# Antibody design against a bacterial acyl carrier protein

Target, bacterial acyl carrier protein: MNSMHAEIRSFVVTNFLFGDTSRAPGDADSLLATGVVDSTGVLELVEFLEGDLGVPVADHETVPANLDSIDNIARFVDKKRAGVSA

Starting antibody Fv, numbered sequentially along each chain: VH: EVQLVESGGGLVQPGGSLRLSCAASGFNVDYDVVHWVRQAPGKGLEWVASIDLYIGRTYYADSVKGRFTISADTSKNTAYLQMNSLRAEDTAVYYCARNDGKSLSPFYFAYWGQGTLVTVSS VL: DIQMTQSPSSLSASVGDRVTITCRASQSIRRGFAWYQQKPGKAPKLLIYSTSKLQSGVPSRFSGSRSGTDFTLTISSLQPEDFATYYCQQYKSYPFTFGEGTKVEIK

Predicted structure:
């Protein structure tokens, strides 16, 4: 069990579903298409990543490939924490 | 070059209707959101409505909810604001606004049209 | 709703002055914040987005910063073309809201 997924899932349920775990999306489910996250929810998600997880997020990185599922977010966090040497 | 051109403003009596248009050119966007912002004479800016064409949702200020409808025709690159049951306090210059549409965070207003004046008066 | 309280409502300044305009948010905002310039009879123009990022084509004399819920627009050396009204805006959540504006006038 990846604790990063659990932390992201907990944030999604708490922040967007008001604690209702019965409505929790699957880790691969689209957060946008299911309506769990709306357009302003993207900004709240970025603030969570930067403030709680310490992951800086550039504007160009705010795209569905990085943010549209719990799986995508976890992968994005893992990539950012691993760093990339230029 | 990115351009936005509003049209459809004019003089209308209270209770009347107008439809505003916002024609866009030069946009190549992945995550298209169109906004309407108004400014009453001598006053500040007020957000009115948005349509998020990527997720398919609309948003309205409480002051216009139930009276105004935002829509778009993507084949014409044009957004619309249908304004019904107009009131004197709706008198303003109406601007449409967009950003470059390259990310999911496109809610600052990088591109603005010239504005179209709506006057609601007896 | 997030209320944006902008100050001052107006100020007078001379060319070359350093000008500072403040906007206070009623809730915590980190990135969903912008500054606009508007000249009479014209549409607003984006200056700063994401709190401190300079829009393309905006002169480097403009800068934005945040301290807690207070946001600051600074013009380091005021130019004749900078006499205008400035608005702050939050775009963290709907409804998007603006400050009431700061008019910068020639002294």
């Amino acid at each position: 069990m990846n604790s990063m997924h659990a932390e992201i899932r907990s944030f999604v349920v708490t922040n967007f579903l008001f604690g209702d775990t019965s409505r929790a999306p699957g880790d691969a489910d689209s957060l946008l298409a299911t309506g769990v996250v709306d357009s302003t929810g993207v900004l709240e998600l970025v603030e969570f990543l930067e403030g709680d997880l310490g992951v800086p997020v550039a504007d160009h990185e705010t795209v569905p490939a990085n943010l549209d599922s719990i799986d995508n977010i976890a992968r994005f966090v893992d990539k950012k924490r691993a760093g990339v040497s230029a | 070059e990115v351009q936005l051109v509003e049209s459809g403003g004019g003089l209308v009596q209270p209770g009347g209707s107008l439809r505003l248009s916002c024609a866009a050119s030069g946009f190549n966007v992945d995550y298209d959101v169109v906004h309407w912002v108004r400014q009453a004479p001598g006053k500040g800016l007020e957000w009115v409505a948005s349509i998020d064409l990527y997720i398919g949702r609309t948003y309205y200020a409480d002051s216009v909810k139930g009276r105004f409808t935002i829509s778009a025709d993507t084949s014409k690159n044009t957004a619309y604001l249908q304004m019904n049951s107009l009131r004197a306090e709706d008198t303003a210059v109406y601007y449409c606004a967009r950003n470059d549409g390259k990310s999911l965070s496109p809610f600052y207003f990088a591109y603005w049209g010239q504005g179209t004046l709506v006057t609601v008066s007896s | 709703d997030i209320q944006m309280t902008q100050s001052p409502s107006s100020l007078s300044a001379s060319v070359g002055d350093r000008v500072t305009i403040t906007c206070r948010a009623s809730q915590s905002i980190r990135r969903g914040f912008a500054w606009y310039q508007q000249k009479p009879g014209k549409a607003p123009k984006l200056l700063i987005y994401s709190t401190s990022k300079l829009q393309s084509g905006v002169p480097s004399r403009f800068s934005g910063s945040r301290s807690g819920t207070d946001f600051t627009l600074t013009i380091s050396s005021l130019q004749p073309e900078d006499f205008a009204t400035y608005y702050c805006q939050q775009y963290k959540s709907y409804p998007f809201t603006f400050g009431e504006g700061t008019k910068v006038e020639i002294k």

All structures and binding effects here are computed predictions, not measurements.

## Mutant 1

Heavy Ser105 in CDR-H3 hydrogen-bonds to target Thr62. What does isoleucine in its place do?

Result: The swap is predicted to be advantageous and joins the baseline. Ile105 packs against target Val42, Leu43 and Thr62, and covering this largely nonpolar patch probably outweighs the lost hydrogen bond.

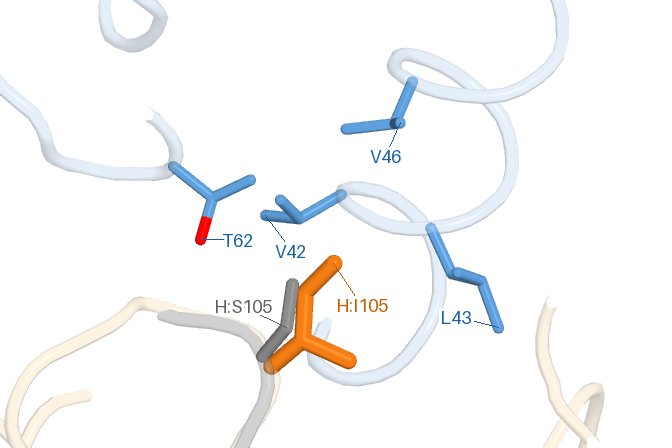
Isoleucine in place of heavy Ser105 near target Val42, Leu43, Val46 and Thr62, with the old side chain gray, the new orange and the target blue. The close-ups each come from a single predicted structure, whose polar contacts are dashed; the text follows the consensus of the predictions, so the two can differ.

## Mutant 2

Light Arg31 forms salt bridges with target Glu50 and Asp59 and contacts Val46 and the Val57 backbone; light Tyr94 rests on target Thr40. How do tyrosine in place of Arg31 and serine in place of Tyr94 fare?

Result: The calculation strongly disfavors the pair and finds no reliable binding arrangement. Losing the charge, the Tyr94 ring or both could be responsible.

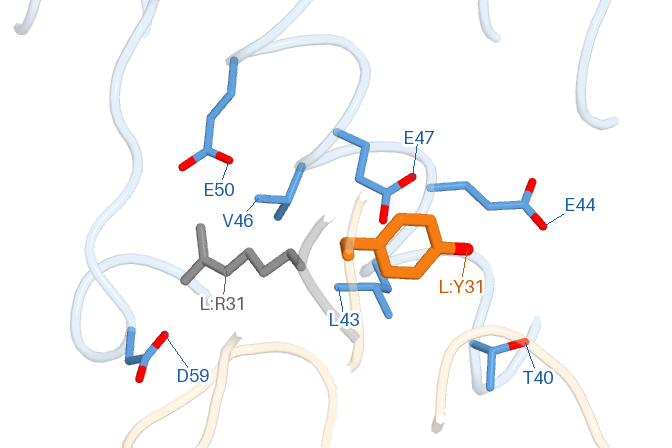
Tyrosine in place of light Arg31, overlaid on the baseline pose near target Val46, Glu50 and Asp59.

## Mutant 3

Light framework Tyr49 only grazes target Asp59. What about phenylalanine in its place?

Result: The swap is predicted to be tolerated but is not kept. Phe49 is equally peripheral, suggesting that the hydroxyl contributes little at this stage.

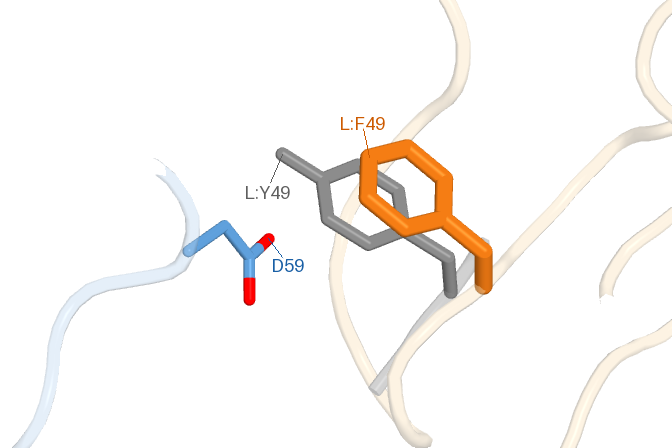
Phenylalanine in place of light Tyr49 near target Asp59.

## Mutant 4

In CDR-L3, light Lys92 brushes target Thr40, Leu43 and Glu47, and light Ser93 brushes Thr40. What follows from arginine in place of each?

Result: The calculation favors the pair, and both enter the baseline. Arg92 forms salt bridges with target Glu44 and Glu47, and Arg93 with Glu44. Long, positive side chains plausibly suit this acidic helix, though the gain cannot be divided between them.

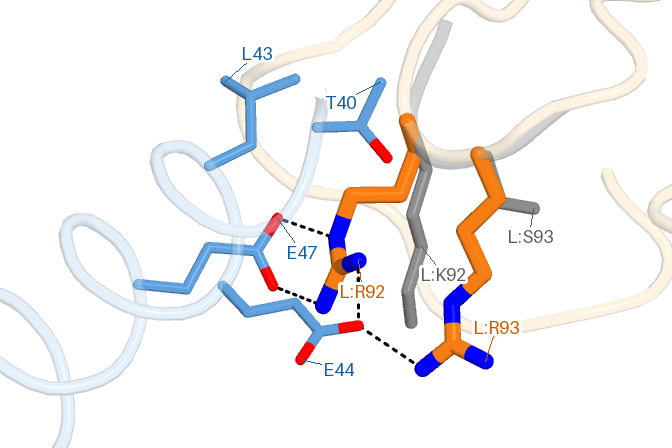
Arginines in place of light Lys92 and Ser93 near target Thr40, Leu43, Glu44 and Glu47.

## Mutant 5

Light Thr51 in CDR-L2 has no consistent contact with the target. Does alanine in its place matter?

Result: The swap is predicted to be severely damaging. Ala51 makes no steady contact either, but light Arg31 loses its bonds to target Asp59 and the Val57 backbone. Thr51 may help position the neighboring loop.

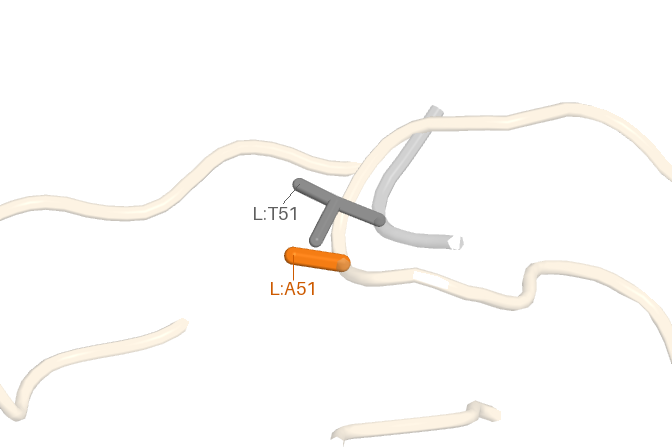
Alanine in place of light Thr51, with no target residue close enough to draw.

## Mutant 6

Heavy Ile55 in CDR-H2 lies against target Leu32 and Ser39. How does leucine in its place compare?

Result: The calculation finds little difference, and Ile55 stays. Leucine meets the same residues, so either nonpolar shape seems to fit.

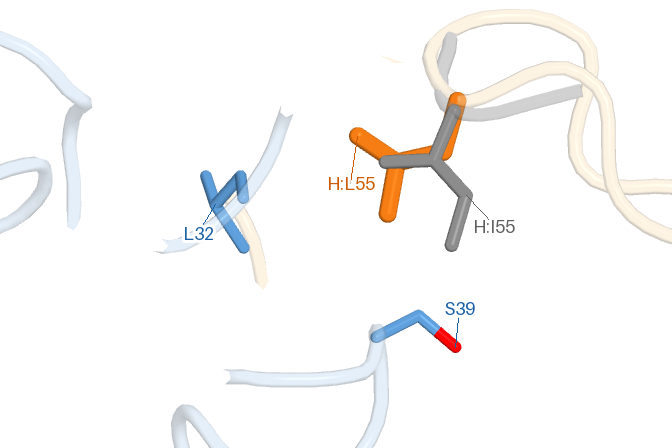
Leucine in place of heavy Ile55 near target Leu32 and Ser39.

## Mutant 7

Heavy Ile105 covers target Val42, Leu43 and Thr62, while light Arg93 pairs with target Glu44. What happens with threonine in place of Ile105 and histidine in place of Arg93?

Result: Together they are heavily disfavored by the calculation. Thr105 still meets Val42 and Leu43 and hydrogen-bonds to Thr62, but His93 scarcely reaches Glu44, and light Arg31 loses its salt bridge to target Asp59. Reduced nonpolar bulk, lost charge pairing or both may be the cause.

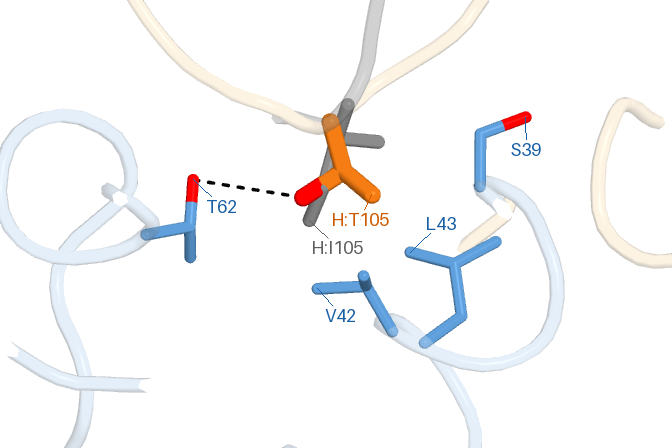
Threonine in place of heavy Ile105 near target Val42, Leu43 and Thr62.

## Mutant 8

Light Arg92 forms salt bridges with target Glu44 and Glu47. What is the effect of tyrosine in its place?

Result: This swap is predicted to be highly damaging. Tyr92 lies against target Leu43 and Glu44, but a neutral ring apparently cannot make up for the salt bridges.

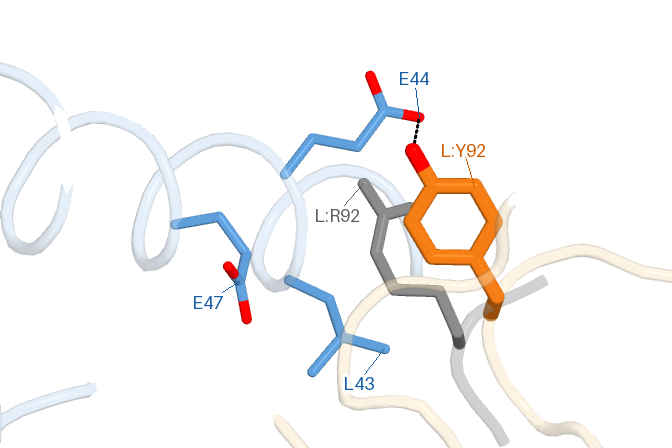
Tyrosine in place of light Arg92 near target Leu43, Glu44 and Glu47.

## Mutant 9

Heavy Ile55 touches target Leu32 and Ser39; light Arg30 packs against target Glu47, with a backbone hydrogen bond. How do lysine in place of Ile55 and asparagine in place of Arg30 fare?

Result: The calculation disfavors the pair. Asn30 still packs and hydrogen-bonds with Glu47, while Lys55 loses Leu32 and light Arg31 loses its bonds to target Val57 and Asp59. Lysine may suit Leu32 poorly, but neither swap is tested alone.

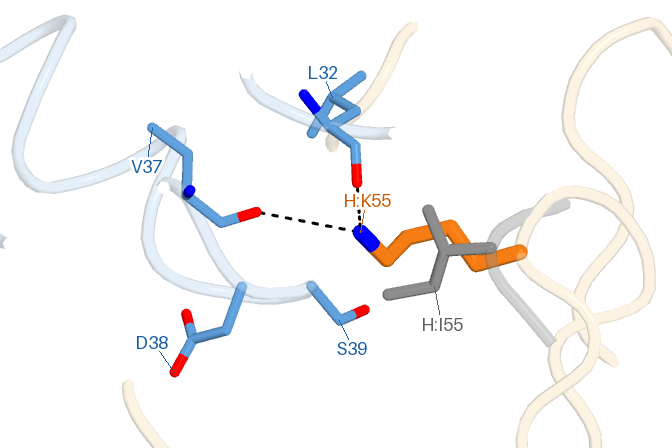
Lysine in place of heavy Ile55 near target Leu32, Asp38 and Ser39.

## Mutant 10

Heavy Ser103 in CDR-H3 touches and hydrogen-bonds to target Thr62. What does lysine in its place do?

Result: The predicted effect is damaging. Lys103 leaves Thr62 and lies against target Asp59 without a salt bridge, so it seems to surrender a hydrogen bond for little return.

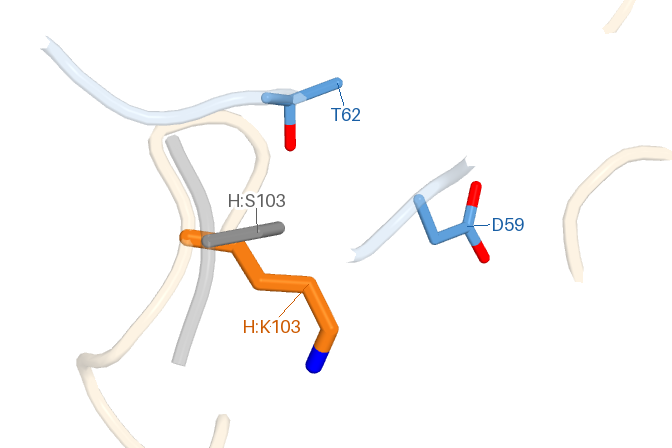
Lysine in place of heavy Ser103 near target Asp59 and Thr62.

## Mutant 11

Heavy Leu104 nestles among target Leu32, Val42, Thr62, Val63 and Pro64, its backbone bonded to that of Thr62. What about tyrosine in its place?

Result: Tyrosine is disfavored by the calculation. It keeps the backbone bond and touches target Leu32, Ser39 and Val42, but no longer packs against Thr62, Val63 or Pro64. The ring probably fits this hollow poorly.

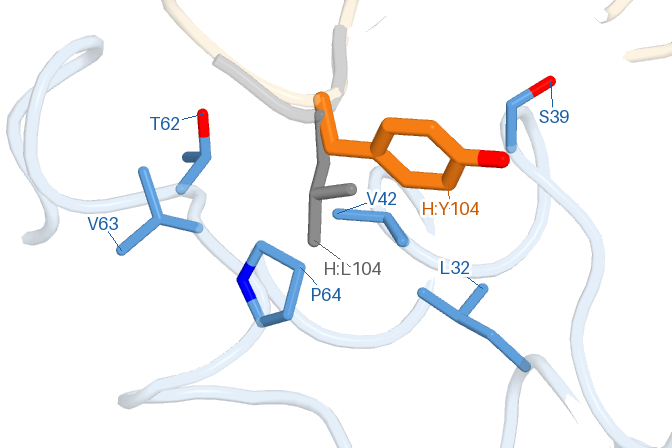
Tyrosine in place of heavy Leu104 near target Leu32, Val42, Thr62, Val63 and Pro64.

## Mutant 12

Heavy Phe107 in CDR-H3 rests on target Ser39 and Thr40. How does isoleucine in its place compare?

Result: The swap is predicted to be advantageous and is carried forward. Ile107 keeps those contacts, while heavy Ile55 and Tyr59 shift from target Ser39 to Asp38, and heavy Arg57 hydrogen-bonds to the target Gly35 backbone. The smaller side chain may let CDR-H2 settle differently.

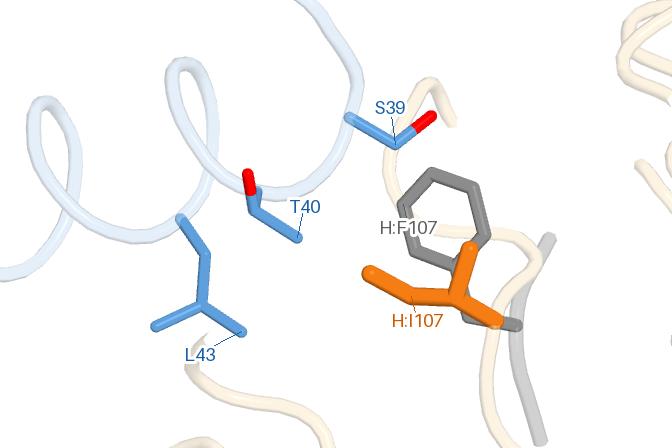
Isoleucine in place of heavy Phe107 near target Ser39, Thr40 and Leu43.

## Mutant 13

Heavy Arg57 bonds to the target Gly35 backbone and forms a salt bridge with Asp38. What follows from asparagine in its place?

Result: Asparagine is predicted to be tolerated, though the baseline keeps arginine. Asn57 only skims Asp38, so arginine's bonds appear dispensable.

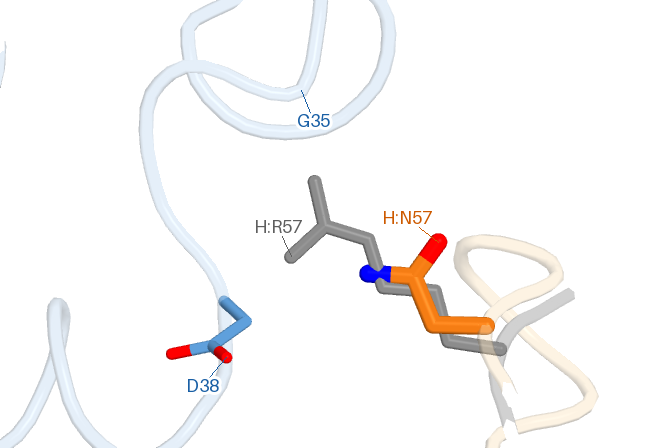
Asparagine in place of heavy Arg57 near target Gly35 and Asp38.

## Mutant 14

Heavy Leu104 fills the hollow between target Leu32, Val42 and Thr62 to Pro64, with backbone hydrogen bonds to Ser39 and Thr62. What does isoleucine in its place do?

Result: The calculation strongly disfavors it. Ile104 packs against the same residues and loses only the Ser39 bond, which hardly explains so large a drop. Branching next to the backbone may spoil the fit.

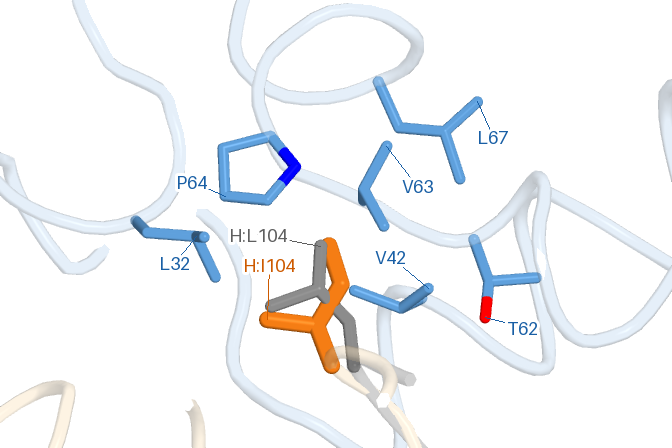
Isoleucine in place of heavy Leu104 near target Leu32, Val42, Thr62, Val63 and Pro64.

## Mutant 15

Heavy Ile55 now touches target Leu32 and Asp38, and light Tyr49 hydrogen-bonds to target Asp59. How do arginine in place of Ile55 and leucine in place of Tyr49 fare?

Result: The combination is predicted to be severely damaging. Arg55 keeps the packing and bonds to the target Val37 backbone, but Leu49 cannot hydrogen-bond to Asp59. Heavy Tyr59 and Leu104 also lose their bonds to target Asp38 and Ser39, respectively. Either swap could be responsible.

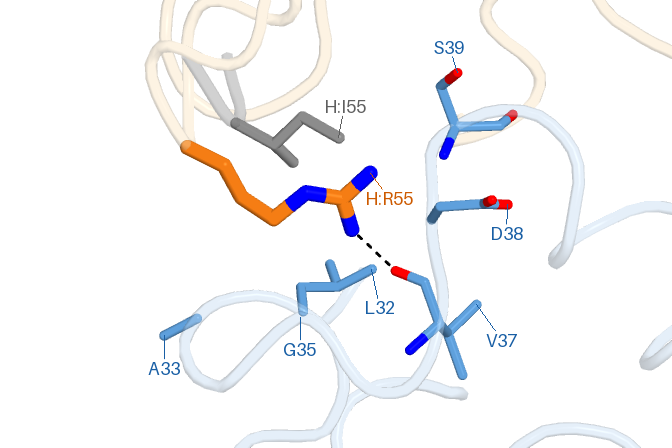
Arginine in place of heavy Ile55 near target Leu32, Val37 and Asp38.

## What the target wants

The best design carries heavy Ile105 and Ile107 with light Arg92 and Arg93. It is predicted to be far better than the start, with moderate confidence in the modelled interface.

Final sequence: VH: EVQLVESGGGLVQPGGSLRLSCAASGFNVDYDVVHWVRQAPGKGLEWVASIDLYIGRTYYADSVKGRFTISADTSKNTAYLQMNSLRAEDTAVYYCARNDGKSLIPIYFAYWGQGTLVTVSS VL: DIQMTQSPSSLSASVGDRVTITCRASQSIRRGFAWYQQKPGKAPKLLIYSTSKLQSGVPSRFSGSRSGTDFTLTISSLQPEDFATYYCQQYRRYPFTFGEGTKVEIK

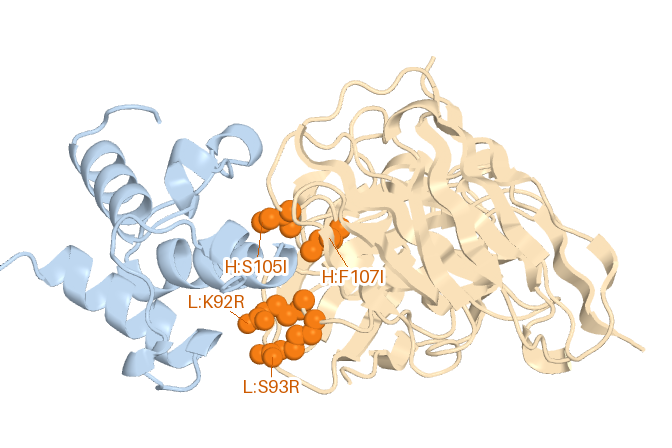
The final complex, with the target pale blue, the binder pale orange and changed side chains as orange spheres.

The predictions favor a largely nonpolar CDR-H3: heavy Leu104 in the hollow lined by target Leu32, Val42, Val63 and Pro64, Ile105 on Val42 and Leu43, and Ile107 on Ser39 and Thr40. Beside them, the small, polar heavy Ser103 bonds to target Thr62.

On the light chain they favor positive charge facing the target's acids, most clearly Arg92 against Glu44 and Glu47. Light Arg31, facing target Glu50, and light Arg93 may also help, though neither is tested alone and Arg93 has no steady contact in the final model.

Heavy 55 accepts leucine and heavy 57 asparagine. The calculations advise against tyrosine or isoleucine at heavy 104, lysine at heavy 103, tyrosine at light 92, and alanine at light 51, even though that position makes no steady contact with the target.